Biochemist: A valine flanked by an arginine and a glutamate sits on a strand of our target, the Phage-Barnase-EndoU-ColicinE5/D-RelE like nuclease 3 domain-containing protein from Thermaceae.

The target sequence, possibly a single domain, is MKLRSSLAIQDKIRQKHQVRLYEVAEAIRDPRRYTRRVEIEAEGTVYIIVGKTKSGRLLRVVYIAKKNGNWLKTALDAYPRDRKMYNRK

The starting 65-residue minibinder is DPPPPDDDDDDPGTYTLRITFTADGPTISANDRTGATAVAYLRDWLGPDPELLRWILRILRRRAA

Here is the predicted structure of the unmutated complex.
Amino acid sequence: MKLRSSLAIQDKIRQKHQVRLYEVAEAIRDPRRYTRRVEIEAEGTVYIIVGKTKSGRLLRVVYIAKKNGNWLKTALDAYPRDRKMYNRK
Amino acid sequence: DPPPPDDDDDDPGTYTLRITFTADGPTISANDRTGATAVAYLRDWLGPDPELLRWILRILRRRAA
Repeated sequence: MKLRSSLAIQDKIRQKHQVRLYEVAEAIRDPRRYTRRVEIEAEGTVYIIVGKTKSGRLLRVVYIAKKNGNWLKTALDAYPRDRKMYNRK
Repeated sequence: DPPPPDDDDDDPGTYTLRITFTADGPTISANDRTGATAVAYLRDWLGPDPELLRWILRILRRRAA
């Protein structure tokens, strides 16, 4: 999957959440990842992914899948509820 | 023995929330559920992140305008 991101998003997640793009890539490829979808008519589908990096860091990654590509919106450490849902698997 | 709520409520697997636009504005559904139940799912899935909620609301306002 190709995940696009603006420099502003990359800077935001690094500064606010201490998350690097390589960690995002690792989390979205986690075969145990937990996925939720919000389809928005005529806009695209928002994906919320909770997955682990190779270092074991559990991330919540949000992107929107549009006709022109998949665009990262944010990534941060998983909330307690995200972790609970991930561990139920 | 309670029914398996994770079919619809807690962990619905791969089911999808949908936002569609009607003459009366945006409508949220979760499979065949609508109204307050679907809104509760959306809030639960978005979590406590005010930035994500603001982003979704901006999309909805653009479409409604």

Structural biologist: Every structure I describe, and every rise, fall or lack of change in binding, is computed rather than measured.

Biochemist: Is it true that Tyr15→Ser + Ala30→Arg + Trp45→Phe in the binder leaves binding unaffected?

Structural biologist: Tyr15 and Ala30 make no lasting contact, while Trp45, on the first helix, rests against target Arg36 and Arg37. No, predicted binding rises, making this the current lead. Phe45 also reaches target Val38, and Ser15 hydrogen-bonds to Arg37. Better ring fit or longer strand pairing may outweigh placing Arg30 near the target's like-charged Arg36.

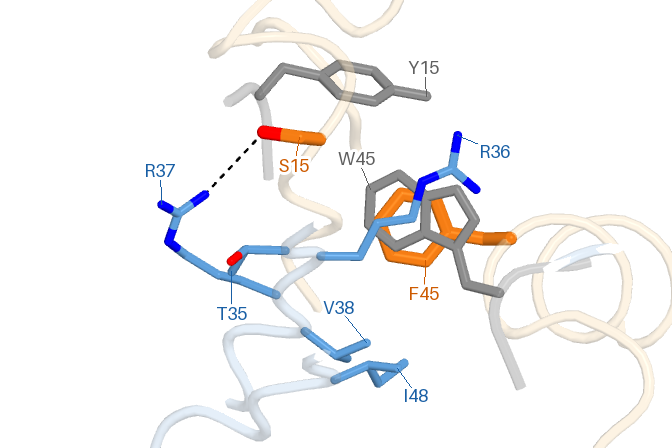
Trp45→Phe and Tyr15→Ser, with old side chains gray, new ones orange, and target residues including Arg36, Arg37 and Val38 blue. The close-ups each come from a single predicted structure, whose polar contacts are dashed; the discussion ignores those that don't recur across predictions.

Biochemist: Can I order Arg18→Lys + Ile19→Leu + Leu46→His without worrying about losing binding?

Structural biologist: Arg18 salt-bridges target Glu39, Ile19 covers Val38 and Ile40, and Leu46's backbone bonds to Arg60. No, predicted binding drops sharply. No reliable complex emerges, so contacts cannot explain why.

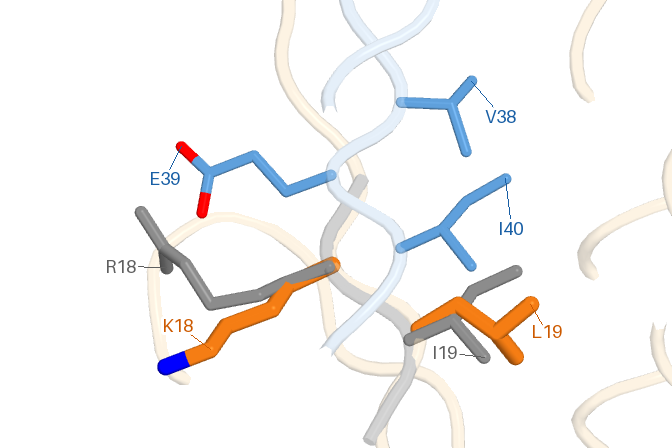
Ile19→Leu and Arg18→Lys beside target Val38, Glu39 and Ile40.

Biochemist: Is binding lower or higher after Pro5→Leu + Asp7→Glu + Phe21→His?

Structural biologist: The first two are loop residues without stable partners; Phe21, on the first strand, lies against target Ile40 and Glu41. Lower, by prediction. Glu7 gains salt bridges to target Arg36 and Arg81, but His21 keeps only Glu41. A polar ring probably covers Ile40 poorly.

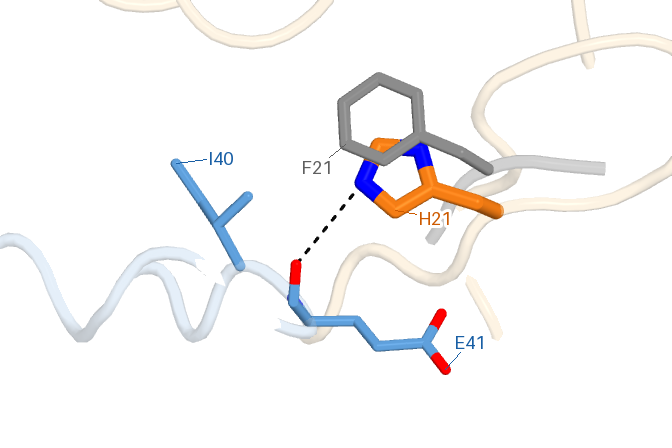
Phe21→His beside target Ile40 and Glu41.

Biochemist: Would Gly13→Asn + Thr14→Val leave binding unaffected?

Structural biologist: At the entrance to the first strand, Gly13 has no regular partner and Thr14 grazes target Arg36. No, modelled binding rises, and both changes are kept. Asn13 pairs its backbone with target Thr35 and touches Lys89, while Val14 meets Arg37. Together they plausibly extend the strand pairing.

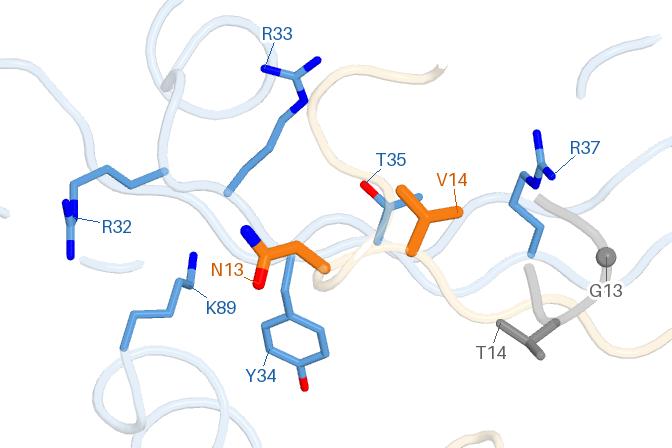
Gly13→Asn and Thr14→Val near target Thr35, Arg37 and Lys89, with the old binder overlaid on the new pose.

Biochemist: Can I order Leu17→Phe + Phe45→Asp + Arg63→Gln without losing binding?

Structural biologist: Leu17's backbone pairs with target Arg37 and Glu39, Phe45 covers Arg36 through Val38, and Arg63 salt-bridges Glu43. No, expect a large drop. The binder's placement becomes uncertain; putting a charge against target Val38 is one possible cause.

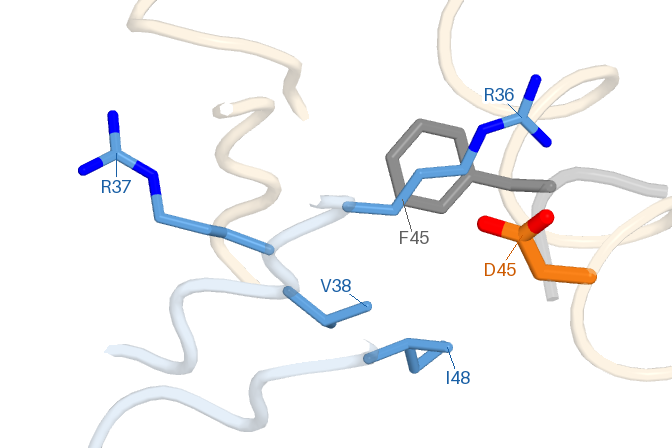
Phe45→Asp near target Arg36, Arg37 and Val38, with the mutant overlaid on the earlier pose.

Biochemist: Is binding lower or higher after Phe21→Ile + Asp32→Thr + Phe45→Trp?

Structural biologist: Phe21 covers target Ile40 and Glu41, Phe45 spans Arg36 through Val38, and loop residue Asp32 has no steady partner. Much lower, in the prediction. Ile21 retains only its backbone bond, and Trp45 touches only Arg36. Both sites lose nonpolar contact, which likely matters.

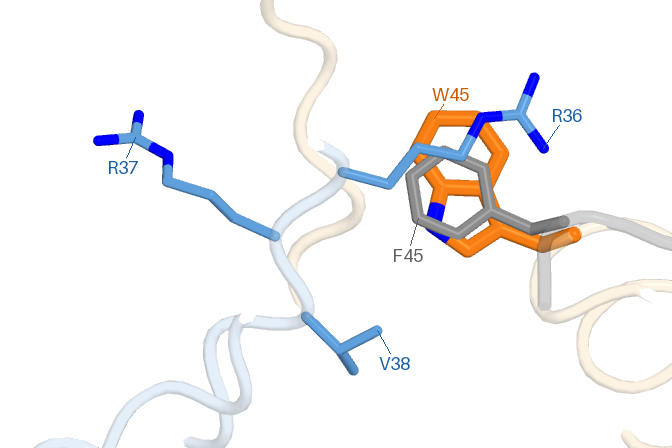
Phe45→Trp beside target Arg36, Arg37 and Val38.

Biochemist: Is it true that Phe21→Leu + Leu42→Ser + Asp49→Glu leaves binding alone?

Structural biologist: Phe21 sits on target Ile40, Leu42 on Val38, and loop residue Asp49 touches Tyr79 and salt-bridges Arg60. No, computed binding falls steeply. Without a dependable structure, I can only suspect the loss of hydrophobic bulk.

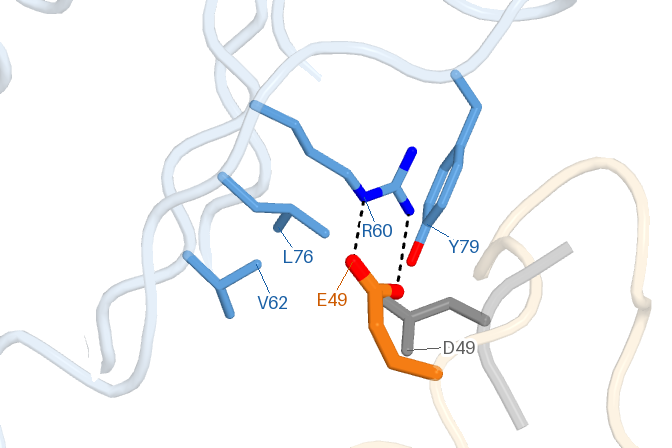
Asp49→Glu near target Arg60 and Tyr79.

Biochemist: Can I safely order Ser15→Tyr + Arg18→Thr + Ile59→Leu?

Structural biologist: Ser15 pairs with the target backbone at Thr35 and Arg37, Arg18 salt-bridges Glu39, and Ile59, on the second helix, contacts Ile40 and Glu43. No, binding is expected to drop greatly. Tyr15 adds contact with target Tyr34 and Arg36, and Thr18 hydrogen-bonds to Glu39, but Leu59 only skims its partners. Looser helix packing may contribute.

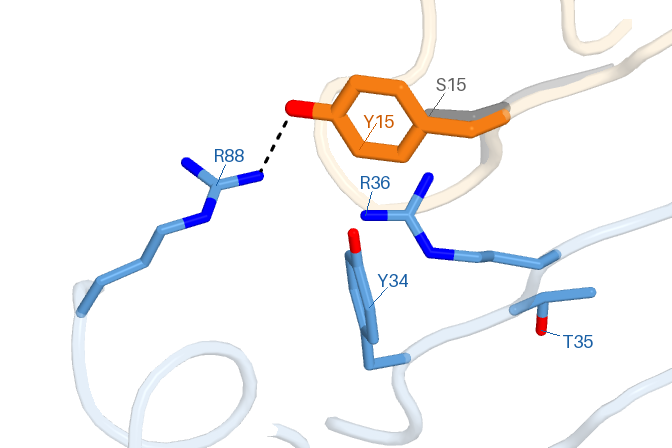
Ser15→Tyr beside target Tyr34, Thr35 and Arg36.

Biochemist: Is binding lower or higher after Ala38→Gly + Trp55→Tyr + Leu60→Ile?

Structural biologist: Binder Ala38 has no lasting contact; on the second helix, Trp55 meets target Val46, Ile64 and Lys73, and Leu60 brushes Ile40. Higher, by prediction, so this becomes the current lead. Tyr55 keeps Ile64 and Lys73, while Gly38 and Ile60 hold no contact. Binder Ile19, Leu52 and Ile56 gain target Ile40, Val46 and Val38 respectively, perhaps because a smaller ring lets the surfaces settle together.

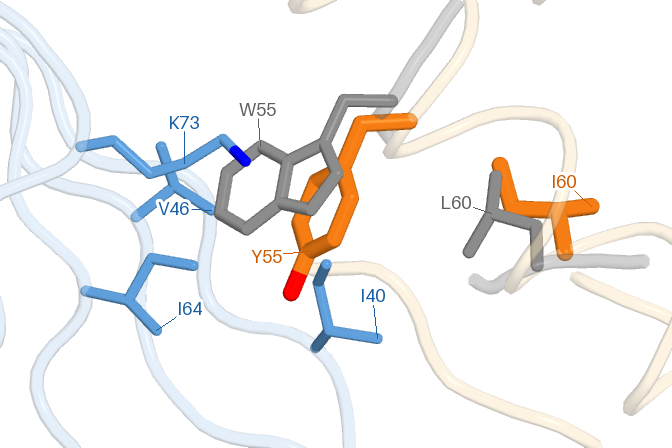
Trp55→Tyr and Leu60→Ile with target Ile40, Val46, Ile64 and Lys73.

Biochemist: Would Phe45→Gln + Arg62→His + Arg63→Lys leave binding unaffected?

Structural biologist: Phe45 covers target Arg36 through Val38, and both binder arginines salt-bridge Glu43. No, modelled binding drops heavily. Lys63 preserves its bridge, but His62 disengages and Gln45 keeps only a backbone bond. Lost ring packing and lost charge pairing could both count.

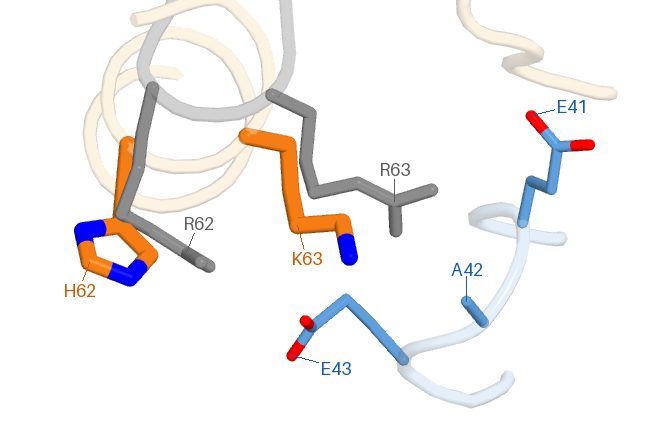
Arg63→Lys and Arg62→His near target Glu41, Ala42 and Glu43.

Biochemist: Can I order Phe45→Glu + Tyr55→Phe without worry?

Structural biologist: Phe45 lies on that same Arg36 to Val38 stretch, and Tyr55 on target Ile64 and Lys73. No, expect far weaker binding. Phe55 keeps both partners, while Glu45 trades its packing for a salt bridge to target Arg36, and binder Arg63 loses Glu43. Charge pairing seems a poor substitute for the ring.

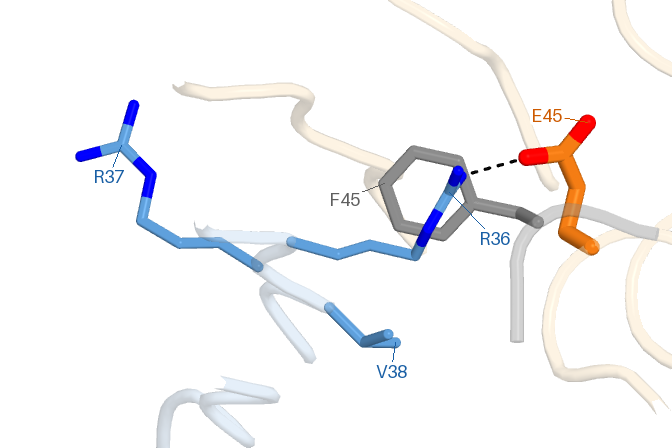
Phe45→Glu beside target Arg36, Arg37 and Val38.

Biochemist: Is binding lower or higher after Thr16→Trp + Arg18→Tyr + Ile56→Met?

Structural biologist: Thr16 hydrogen-bonds to target Arg37, Arg18 salt-bridges Glu39, and Ile56 touches Val38 and Val46. Far lower, as computed. Trp16 and Tyr18 stay in contact but lose those polar links. Met56 adds target Ile40, yet binder Phe45, Asp49 and Leu52 each lose packing, suggesting that the larger side chains disturb the fit.

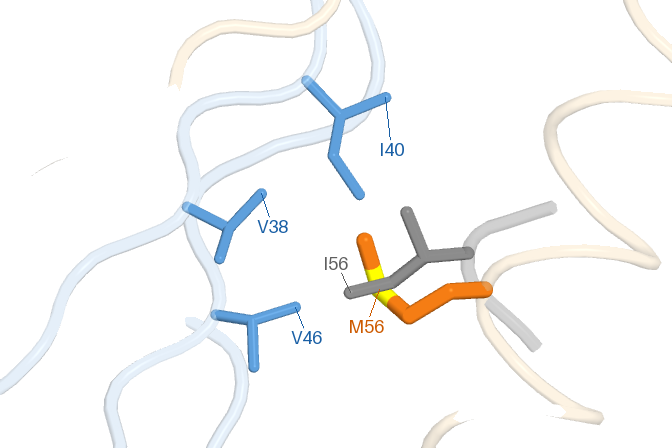
Ile56→Met among target Val38, Ile40 and Val46.

Biochemist: Is it true that Val14→Trp + Ile19→Lys + Phe21→Met makes no difference?

Structural biologist: Val14 touches target Thr35 and Arg37, Ile19 covers Val38 and Ile40, and Phe21 covers Ile40 and Glu41. No, predicted binding falls sharply, with no trustworthy arrangement to inspect. Burying lysine among nonpolar residues is a plausible cost.

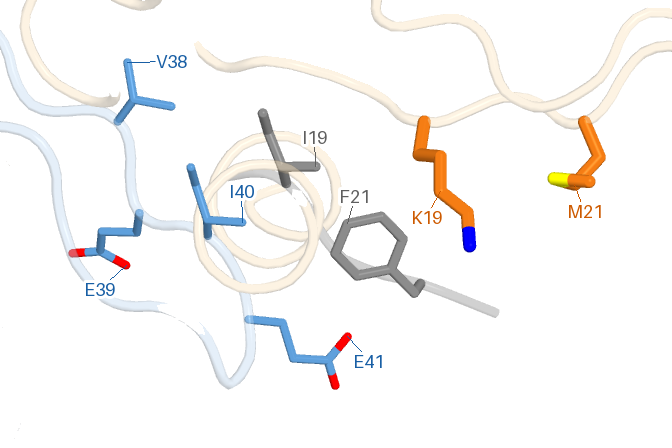
Ile19→Lys and Phe21→Met along target Val38 through Glu41, with the mutant overlaid on the earlier pose.

Biochemist: Can I order Leu17→Met + Leu52→Ala + Arg63→Asp and keep binding?

Structural biologist: Leu17 pairs with the target strand, Leu52 nestles against Val46, Ile48 and Val62, and Arg63 engages Glu41 and Glu43. No, a large loss is predicted. Met17 keeps the backbone bonds, but Ala52 hardly reaches its patch and Asp63 loses contact. A cavity and repulsion from the target's glutamates are both plausible.

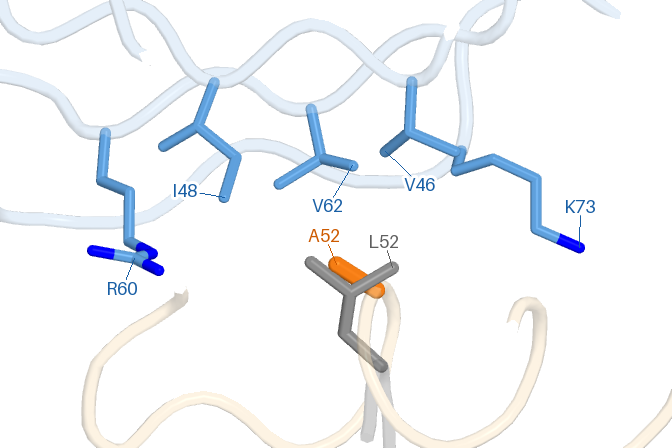
Leu52→Ala facing target Val46, Ile48 and Val62.

Biochemist: Is binding lower or higher after Leu17→Val + Phe45→Leu?

Structural biologist: Leu17 bonds through its backbone to target Arg37 and Glu39; Phe45 spans Arg36 through Val38. Much lower, in the model. Val17 preserves the pairing, but Leu45 contacts only Arg36. Hydrophobicity alone may be insufficient there, though the valine could also contribute.

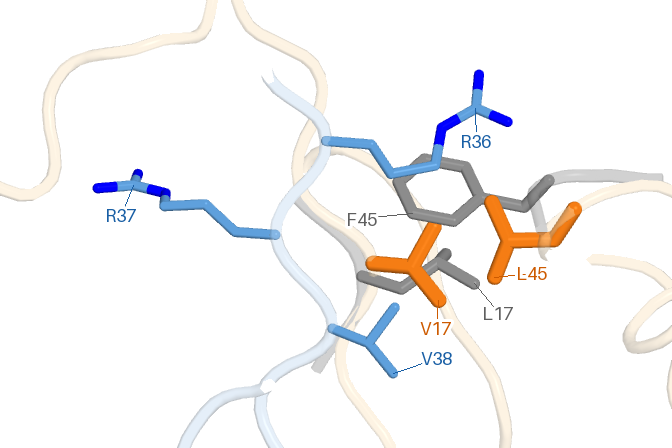
Phe45→Leu and Leu17→Val beside target Arg36, Arg37 and Val38.

Biochemist: Would Arg18→Phe + Thr27→Val + Leu53→Phe leave binding unaffected?

Structural biologist: Arg18 salt-bridges target Glu39; Thr27, on the second strand, and Leu53, on the second helix, make no steady contact. No, predicted binding rises, and all three join the current lead. Phe18 leans on Glu39 without the bridge, the other two remain uninvolved, and binder Leu42 meets target Val38. These contacts don't clearly explain the gain.

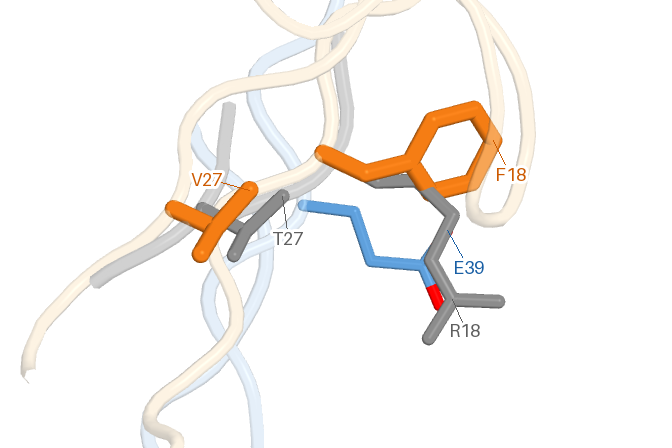
Arg18→Phe and Thr27→Val with target Glu39.

Biochemist: Can I order Phe18→Arg + Asp44→Asn + Arg63→Leu without losing binding?

Structural biologist: Phe18 touches target Glu39, Asp44 grazes Arg36 and Arg81, and Arg63 engages Glu41 and Glu43. Yes, binding is expected to hold steady. Arg18 regains its bridge and Asn44 hydrogen-bonds to target Arg81, while Leu63 makes only glancing contact. Either the effects cancel or these polar links matter little.

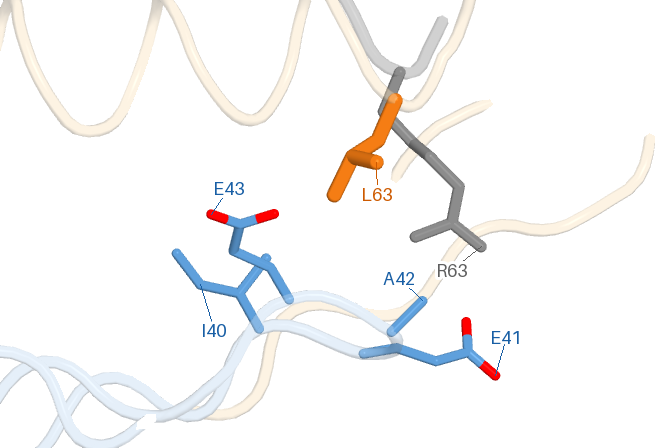
Arg63→Leu near target Ile40, Glu41 and Glu43.

Biochemist: Is binding lower or higher after Leu17→Gln + Phe18→His + Asp44→Ser?

Structural biologist: Leu17 pairs with the target strand, Phe18 rests on Glu39, and Asp44 skims Arg36 and Arg81. Far lower, by prediction. Those contacts persist, and His18 adds a hydrogen bond to Glu39, so they offer no explanation. Leu17 might support the binder's own fold.

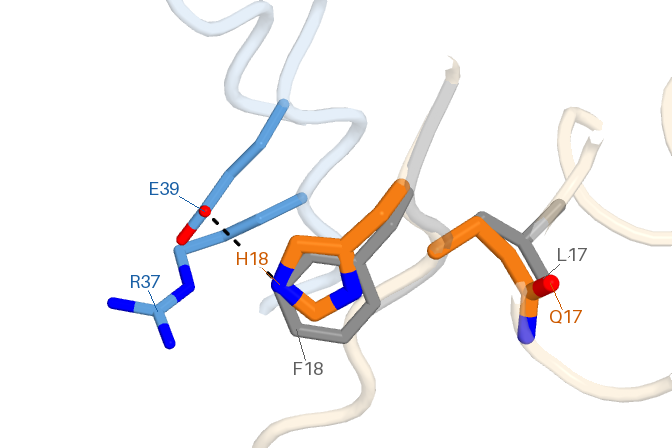
Leu17→Gln and Phe18→His beside target Arg37 and Glu39.

Biochemist: Which design comes out best overall?

Structural biologist: The one carrying Gly13→Asn + Thr14→Val + Tyr15→Ser + Arg18→Phe + Thr27→Val + Ala30→Arg + Ala38→Gly + Trp45→Phe + Leu53→Phe + Trp55→Tyr + Leu60→Ile. It is predicted to bind far better than the start, with a confidently modelled interface.

Its sequence is DPPPPDDDDDDPNVSTLFITFTADGPVISRNDRTGATGVAYLRDFLGPDPELFRYILRIIRRRAA

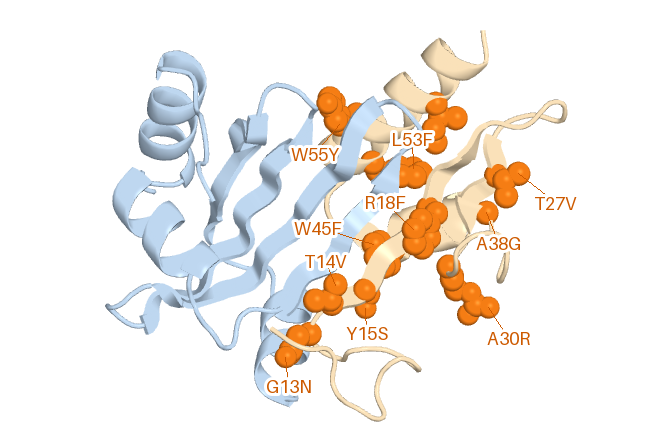
The final complex, with the target pale blue, the binder pale orange, and side chains that differ from the start as orange spheres.

Biochemist: So what does this target want from a binder?

Structural biologist: The predictions favor backbone pairing between binder residues 13 to 21 and target Thr35 to Glu41, backed by closely fitted nonpolar side chains. Binder Ile19, Phe21, Leu42, Phe45, Ile56 and Ile59 cover target Val38 and Ile40. Leu52 fills the target's Val46, Ile48 and Val62 patch, and Tyr55 lies on its Ile64 and Lys73. Around these, binder Asp49 pairs with target Arg60, and Arg62 and Arg63 with Glu43, although the bridges from positions 18 and 63 appear replaceable.

They also favor keeping phenylalanine at binder positions 21 and 45 and leucine at 17, since every mutant replacing one fares worse, though always alongside other changes. They argue against putting charged or polar groups on the nonpolar patch, shrinking Leu52, or giving up packing to gain a salt bridge.